# Nanobody design against a Pectobacterium type IV pilus protein

Target, a type IV pilus protein from Pectobacterium: MANMLLLITAILLAYFPGNSVAQGKSPAKYTVQPWVACINAASVKYFIDTLLIEAVMEQESSFNPHAVNRSNSDGSADYGLMMVNSGNIPKLIREGIISTEQDLLDKPCLNIQIGTRLLASHFQVCGITWNCLGSYNAGFGDKRHRLRENYADIIWKRYERLLRERRGIVLK

Starting nanobody (VHH), numbered sequentially along its chain: QLQLVESGGGLVQAGGSMRLSCAASGSIVNDYMGWHRQAPGKQRELVAAIIDGFTAYDDSVKGRFTISRDNTKNTVYLQMNSLKVEDTAVYYCARRLAGDPFGVYWGQGTQVTVSS

Structure prediction before any mutation:
């Protein structure tokens, strides 16, 4: 019913509800399923739990590979499934990992690898903790402590739900 | 408590084979289990890992190394075939506990030395 071609015009007039990211315009239809193999590969490579990567991805983009946020106060933008910040682009180009920022949207599994590498690099700098995870979104600025804790709480709740749903694990 | 005990390392000639074992305390059924190695002067790097039935290998060892686990013995193995001098390193077992994304445990390491 909701997926019939007869409903294409209705679908265009009323976007499917879904979790919004910073730009607030993610279609409700996006799911994790297309990305599971890429999440597994990134998890193994960077030693980060698959469900933690999924929780971050859900919060950042609602699994929309075309998500973009251009509203950061410092003029930077965020791109794709893991919302990779544009401040990373010069280094990624020097390393030959991407050619342009468009690759972050056009190559979703590359986006997952890059975002997971960035998360791992944050843990390497400030420790493998929930507070450090908050820096993925809010950075390390002294005035951003509350933002880091708020982001960490959101990811914790998504992670707890995924543990219950996927592994049958109920936390304290 | 959570202990990881590696065994099976030692000296081997290039072209040879070796099997590493890592015995864990407690069930490993839902855990990430992996092998990492650290060559002199280099950072510790992933060799092979297993999670949720998914296995992955560093490109330098694909086709030569096989990770496996025996959940009844709470043991993970690394079968290393066609060994090269470049495989010389300390090999560490790693465990990430299910339900704790930050619960990483490392073994003490076992030396693997491949002579030409």
């Amino acid at each position: 019913m909701a997926n019939m071609l007869l409903l294409i015009t209705a679908i265009l007039l009323a976007y499917f509800p879904g979790n919004s990211v910073a730009q607030g315009k993610s279609p409700a239809k996006y799911t994790v399923q297309p990305w599971v193999a890429c999440i597994n590969a990134a998890s193994v490579k960077y030693f980060i739990d698959t469900l933690l990567i999924e929780a971050v991805m859900e919060q950042e983009s609602s699994f929309n590979p075309h998500a973009v946020n251009r509203s950061n106060s410092d003029g930077s933008a965020d791109y794709g499934l893991m919302m990779v910040n544009s401040g990373n682009i010069p280094k990624l180009i020097r390393e030959g990992i991407i050619s342009t920022e468009q690759d972050l949207l056009d190559k979703p599994c590359l986006n997952i690898q890059i975002g997971t590498r960035l998360l791992a690099s944050h843990f390497q700098v400030c420790g493998i903790t929930w507070n450090c995870l908050g820096s993925y979104n809010a950075g390390f600025g002294d005035k951003r402590h509350r933002l880091r804790e708020n982001y960490a709480d959101i990811i914790w709740k998504r992670y707890e739900r995924l543990l219950r749903e996927r592994r049958g694990i109920v936390l304290k | 408590q959570l202990q990881l005990v590696e065994s099976g390392g030692g000296l081997v000639q290039a072209g040879g084979s070796m099997r590493l074992s890592c015995a864990a305390s407690g069930s490993i059924v839902n855990d990430y289990m992996g092998w990492h190695r650290q060559a002199p002067g280099k950072q510790r790097e992933l060799v092979a890992a297993i999670i949720d039935g998914f296995t992955a290998y560093d490109d330098s060892v694909k086709g030569r190394f096989t990770i496996s686990r025996d959940n009844t013995k709470n043991t993970v193995y690394l079968q290393m075939n066609s060994l090269k001098v470049e495989d010389t390193a300390v090999y560490y077992c790693a465990r990430r506990l299910a339900g704790d994304p930050f619960g990483v445990y490392w073994g003490q390491g076992t030396q693997v030395t491949v002579s030409s």

All structures and binding effects described here were computed, not measured.

## CDR3 and the target's helices

In step 1, P101M lowered predicted affinity relative to the starting design. The binder's P101, in CDR3, had packed against target L52, W130 and Y159, whereas the mutant could not be placed reliably. Proline's compact, rigid ring may have shaped the loop in a way that flexible methionine could not.

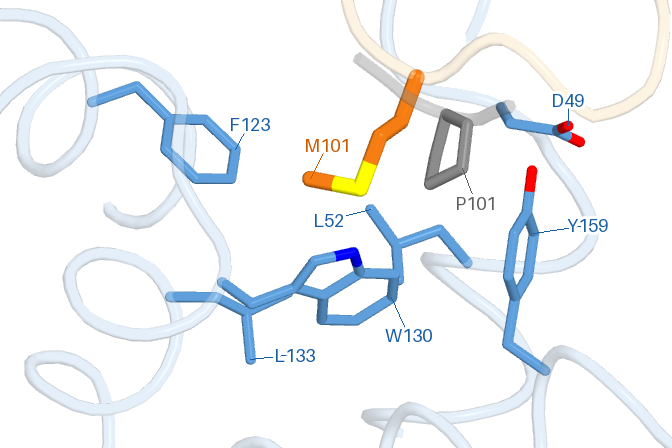
P101M near target L52, W130 and Y159, with the old side chain in gray, the new one in orange and target residues in blue. Each close-up shows one of several predicted models, with close polar atoms joined by dashes; some don't hold up in repeat predictions, and the text doesn't count them.

## CDR2 and its neighboring loops

When A56L was applied in step 2, predicted binding went up, and the mutation was kept. In CDR2, alanine had rested on target V44. Leucine instead reached target N40, while the binder's F54 lost its packing there. The longer side chain may have covered this helix better.

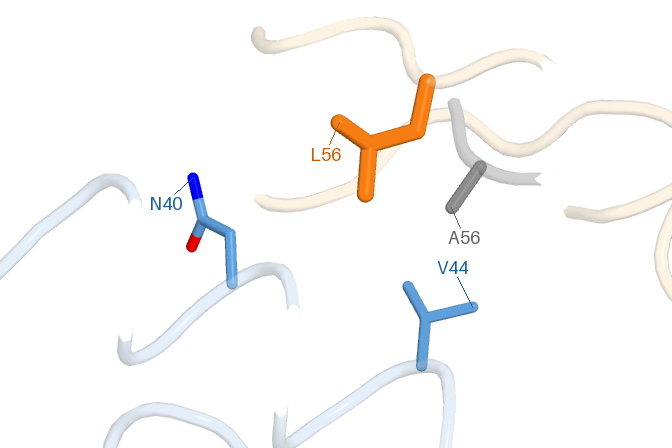
A56L beside target N40 and V44.

Carrying D52N and L56F in step 3, the binder was predicted to bind far worse than the best design so far. Its D52 had formed a salt bridge with target R167 and a hydrogen bond with target T50, and its L56 had touched target N40. No dependable pose emerged. Either the lost charge or the bulkier ring could have been responsible.

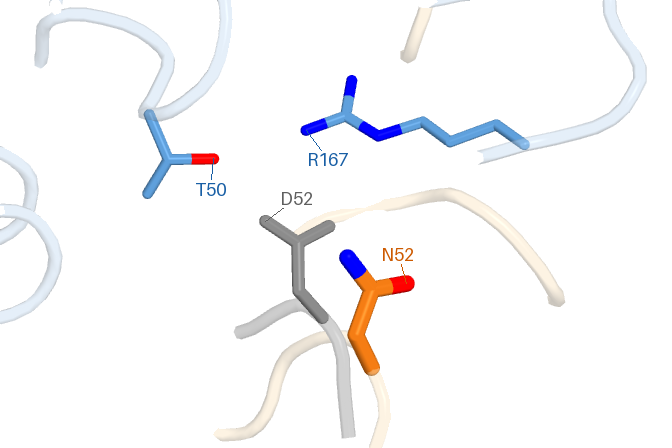
D52N near target T50 and R167, with the variant overlaid on the earlier design's pose.

In step 4, Y32W, F54M and A98F sent predicted affinity sharply down. The binder's Y32, in CDR1, had grazed target V44 and F47, and its F54 had grazed target V36 and N40. The backbone of its A98, in CDR3, had hydrogen-bonded to target R167. Two larger side chains may have caused crowding, but the variant's placement was too uncertain to tell.

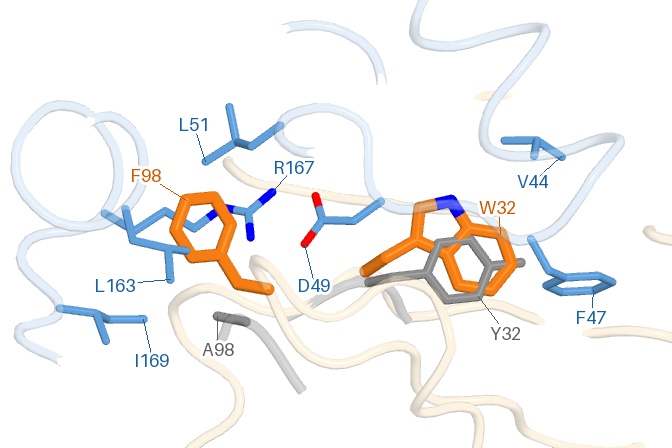
A98F and Y32W overlaid on the earlier design's pose, near target V44, F47 and R167.

With Y32M, D52L and F54L applied in step 5, predicted binding fell steeply. The mutations replaced two lightly engaged rings and the aspartate that bonded to target T50 and R167, and left no trustworthy pose. As in step 3, losing the negative charge was a plausible cause, though it was not tested alone.

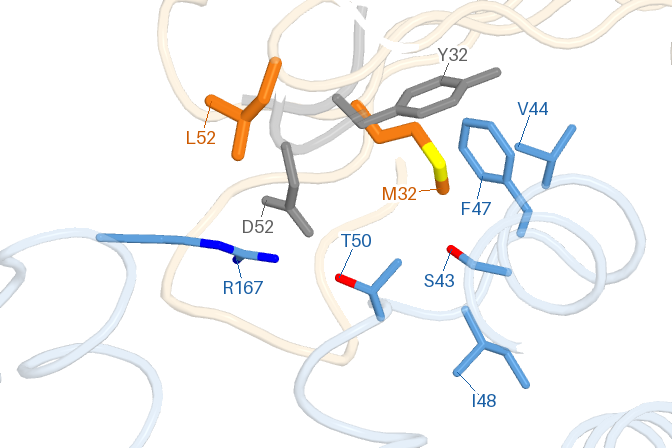
Y32M and D52L near target V44, F47, T50 and R167.

## The patches around target F47 and W130

Carrying Y32L and F102M in step 6, the binder was predicted to bind far better than the best design so far, and both mutations were kept. Where tyrosine had only brushed the surface, the binder's L32 packed against target V44, F47 and I48. In CDR3, M102 retained phenylalanine's contacts with target F123, I128, T129 and W130 and added L52 and L133. The two nonaromatic side chains probably fitted these hydrophobic patches more closely than flat rings did.

Other contacts shifted too. Binder A49, I51 and F54 gained packing on target F47, T50 and N40, respectively. Binder L46 and V104 lost their packing on target V44 and F47, and binder D52 lost its hydrogen bond to target T50.

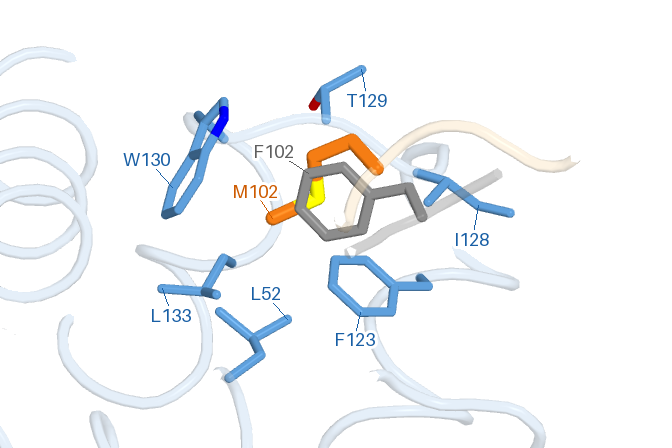
F102M among target L52, F123, I128, T129, W130 and L133.

In step 7, R96V and M102S greatly reduced predicted affinity. Valine in CDR3 still touched target F47, but lacked arginine's hydrogen bond to that residue's backbone and its contact with target D49. Serine reached only target I128 and was probably too small and polar for the pocket methionine had filled. Renewed packing of binder V104 on target F47 did not compensate.

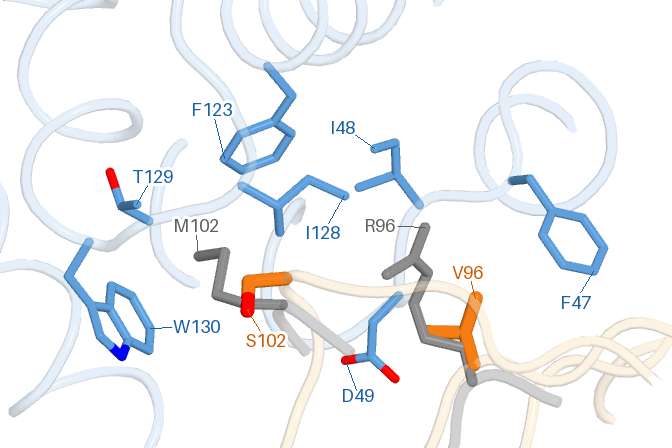
M102S and R96V near target F47, D49, I128 and W130.

## Along the target from A37 to I48

When F54Y was applied in step 8, predicted binding stayed about level, so phenylalanine remained. It had packed against target A37 and N40, while tyrosine met only N40. The added hydroxyl appeared to offer little.

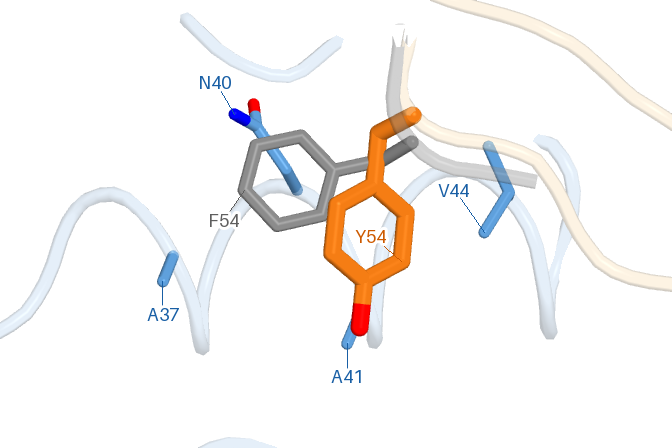
F54Y beside target A37 and N40.

Carrying F54Y, L56A and V104I in step 9, the binder was predicted to bind better than the best design so far, and all three were kept. Its Y54 touched target A37 and N40, and its restored A56 touched target V44 and K45, just as their predecessors had. In CDR3, I104 packed against target F47, which valine had only grazed, and framework L46 also gained contact with that ring. Fuller burial of target F47 was a plausible explanation, but V104I was not tested alone.

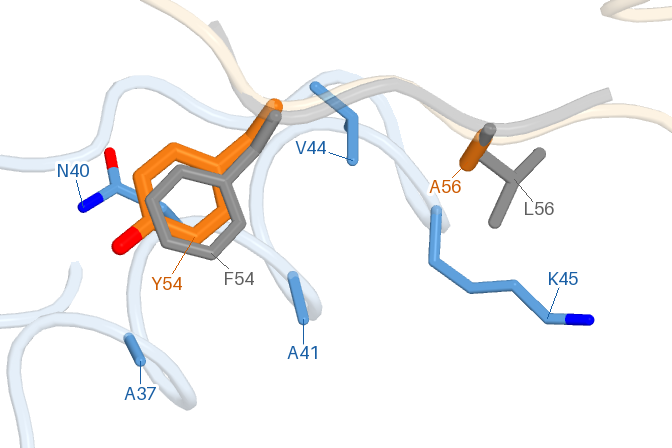
F54Y and L56A along target A37, N40, V44 and K45.

In step 10, R96L left predicted affinity about the same and was not adopted. Leucine gave up the hydrogen bond to the backbone of target F47, but still packed against that residue and added target I48. The extra hydrophobic contact, which the shorter valine had not made in step 7, may have offset the lost bond.

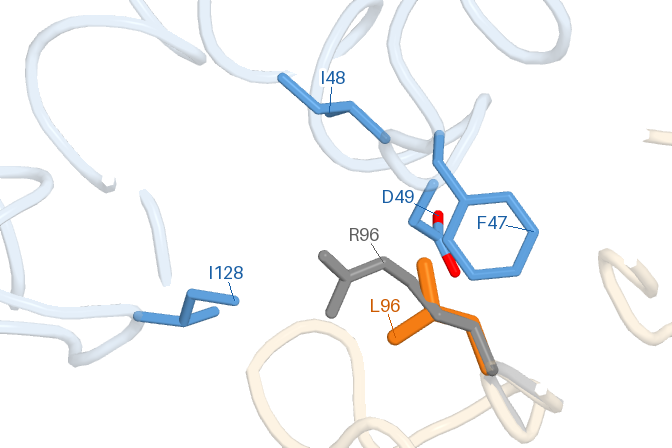
R96L near target F47, I48 and D49.

## The CDR3 pocket and the CDR1 and CDR2 contacts

With G34F, Y54L and M102L applied in step 11, predicted binding dropped sharply. The binder's G34, in CDR1, had lain just within reach of target F47, its Y54 against target A37 and N40, and its M102 in the pocket around target W130. The variant had no reliable pose. A ring in place of glycine may have taken the space target F47 needed, though the other mutations could also have contributed.

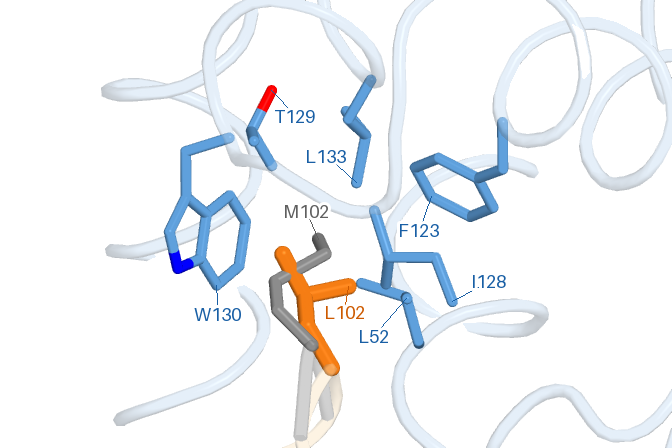
M102L among target L52, F123, W130 and L133.

Carrying L32V and P101Y in step 12, the binder was predicted to bind far worse than the best design so far. The shorter valine kept target F47 but lost V44 and I48. Tyrosine made no consistent contact where proline had met target D49, L52, W130 and Y159. Binder D100 gained a backbone hydrogen bond to target W130, but binder D52 lost its salt bridge and binder M102 lost target L52. Together with step 1, this suggested that proline suited the site better than larger residues did.

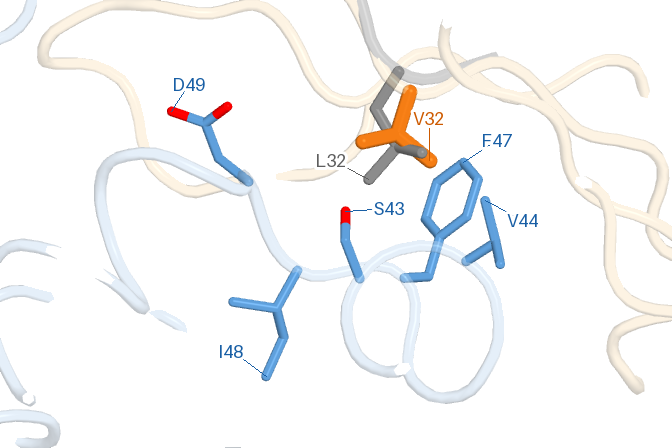
L32V near target V44, F47 and I48.

In step 13, L32Y, I51K and M102L brought predicted affinity far down. Tyrosine hydrogen-bonded to target S43 and the backbone of T50, but gave up packing on V44 and I48. In CDR2, lysine only skimmed target V44, where isoleucine had packed against V44 and T50. The binder's L102 missed target L52 and L133. Its I104 gained target I128, but its N30 and D52 lost target R167 and its Y54 lost target A37. The new polar bonds apparently could not make up for these losses.

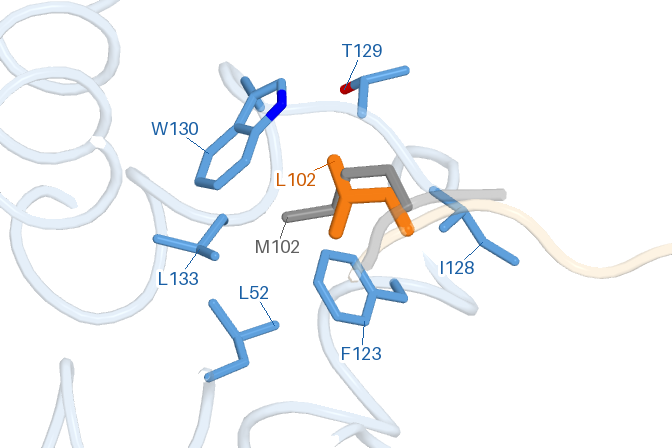
M102L with target L52, F123, I128, T129, W130 and L133.

When Y54F was applied in step 14, predicted binding stayed roughly flat, and tyrosine was retained. Both rings packed against target A37 and N40, again suggesting that the hydroxyl mattered little.

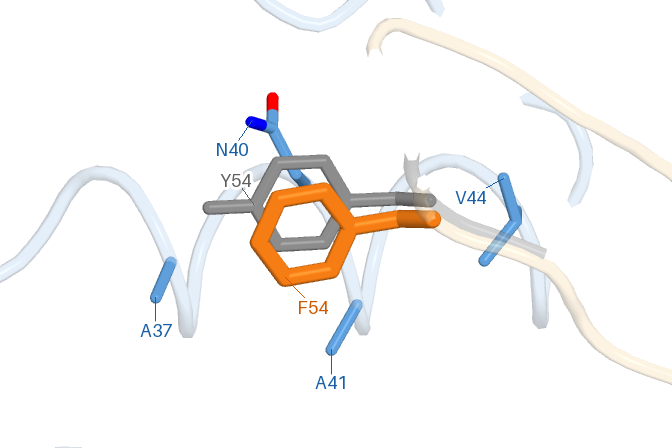
Y54F beside target A37 and N40.

Carrying L32Y, I51L and M102F in step 15, the binder was expected to bind much worse than the best design so far. Tyrosine formed hydrogen bonds with target D49 and T50 but lost V44. The binder's L51 made only glancing contact with target S43, V44 and T50, and its F102 missed target L133. Also lost were the salt bridge to target R167, the packing of binder L46 on target F47, and the backbone hydrogen bond from binder G99 to target Y159.

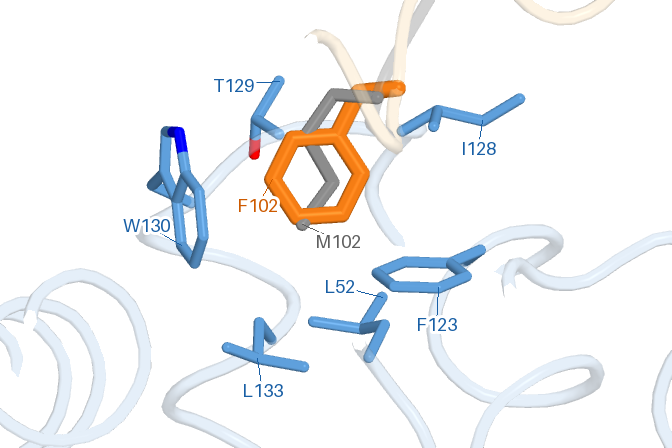
M102F near target F123, W130 and L133.

In step 16, L32Y and M102F caused a large drop in predicted affinity. Tyrosine touched target S43 and F47 and bonded to the S43 backbone, but lost V44 and I48, while phenylalanine again missed target L133. Binder L46 and A49 came away from target F47, and binder G99 lost its bond to target Y159. Restoring the two original rings was thus costly even with binder I51 and the salt bridge intact.

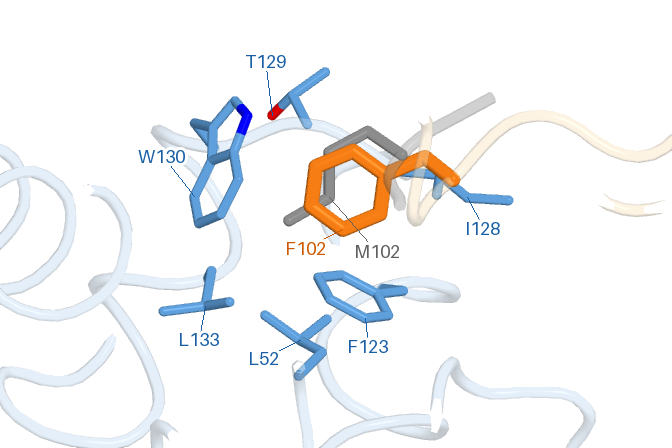
M102F among target L52, I128, W130 and L133.

When M102F was applied alone in step 17, predicted binding went down, so methionine stayed. Phenylalanine lost target T129 but kept the other pocket contacts, suggesting that methionine's flexibility gave a closer fit. The drop was smaller than in step 16, which implied that the binder's L32 contributed as well.

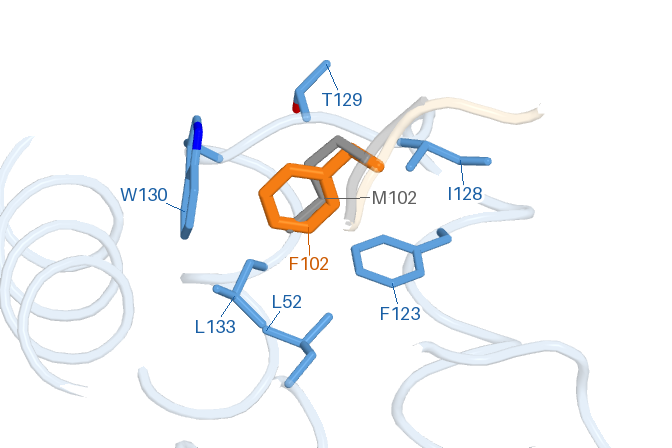
M102F with target L52, F123, I128, T129, W130 and L133.

## The whole interface

The best design overall came from step 9 and differed from the start by Y32L, F54Y, F102M and V104I. It was predicted to bind far better than the starting nanobody, and its interface was modelled with confidence.

Final design: QLQLVESGGGLVQAGGSMRLSCAASGSIVNDLMGWHRQAPGKQRELVAAIIDGYTAYDDSVKGRFTISRDNTKNTVYLQMNSLKVEDTAVYYCARRLAGDPMGIYWGQGTQVTVSS

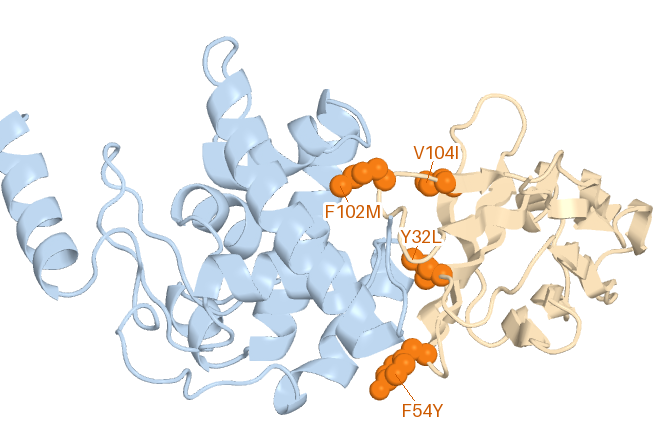
The final complex, with the target in pale blue, the binder in pale orange and the side chains that differ from the start as orange spheres.

The predictions favored close hydrophobic packing on two target patches. Around target V44, F47 and I48, they favored leucine at binder position 32, accompanied by I51, I104 and framework H36 and L46. Around target W130, they favored a compact proline at binder position 101 and a flexible, nonpolar methionine at 102. They were also consistent with keeping the binder's acidic D52 opposite target R167, although that residue was never changed alone. There was more latitude at binder positions 54 (phenylalanine or tyrosine) and 96 (arginine or leucine), and both alanine and leucine at 56 appeared in improved designs.

The predictions disfavored methionine at binder position 101 and phenylalanine at 102, the latter especially alongside tyrosine at 32. On weaker evidence from combined mutations, they also argued against serine or leucine at 102, tyrosine at 101, valine at 32, a bulky residue at 34, and replacing I51.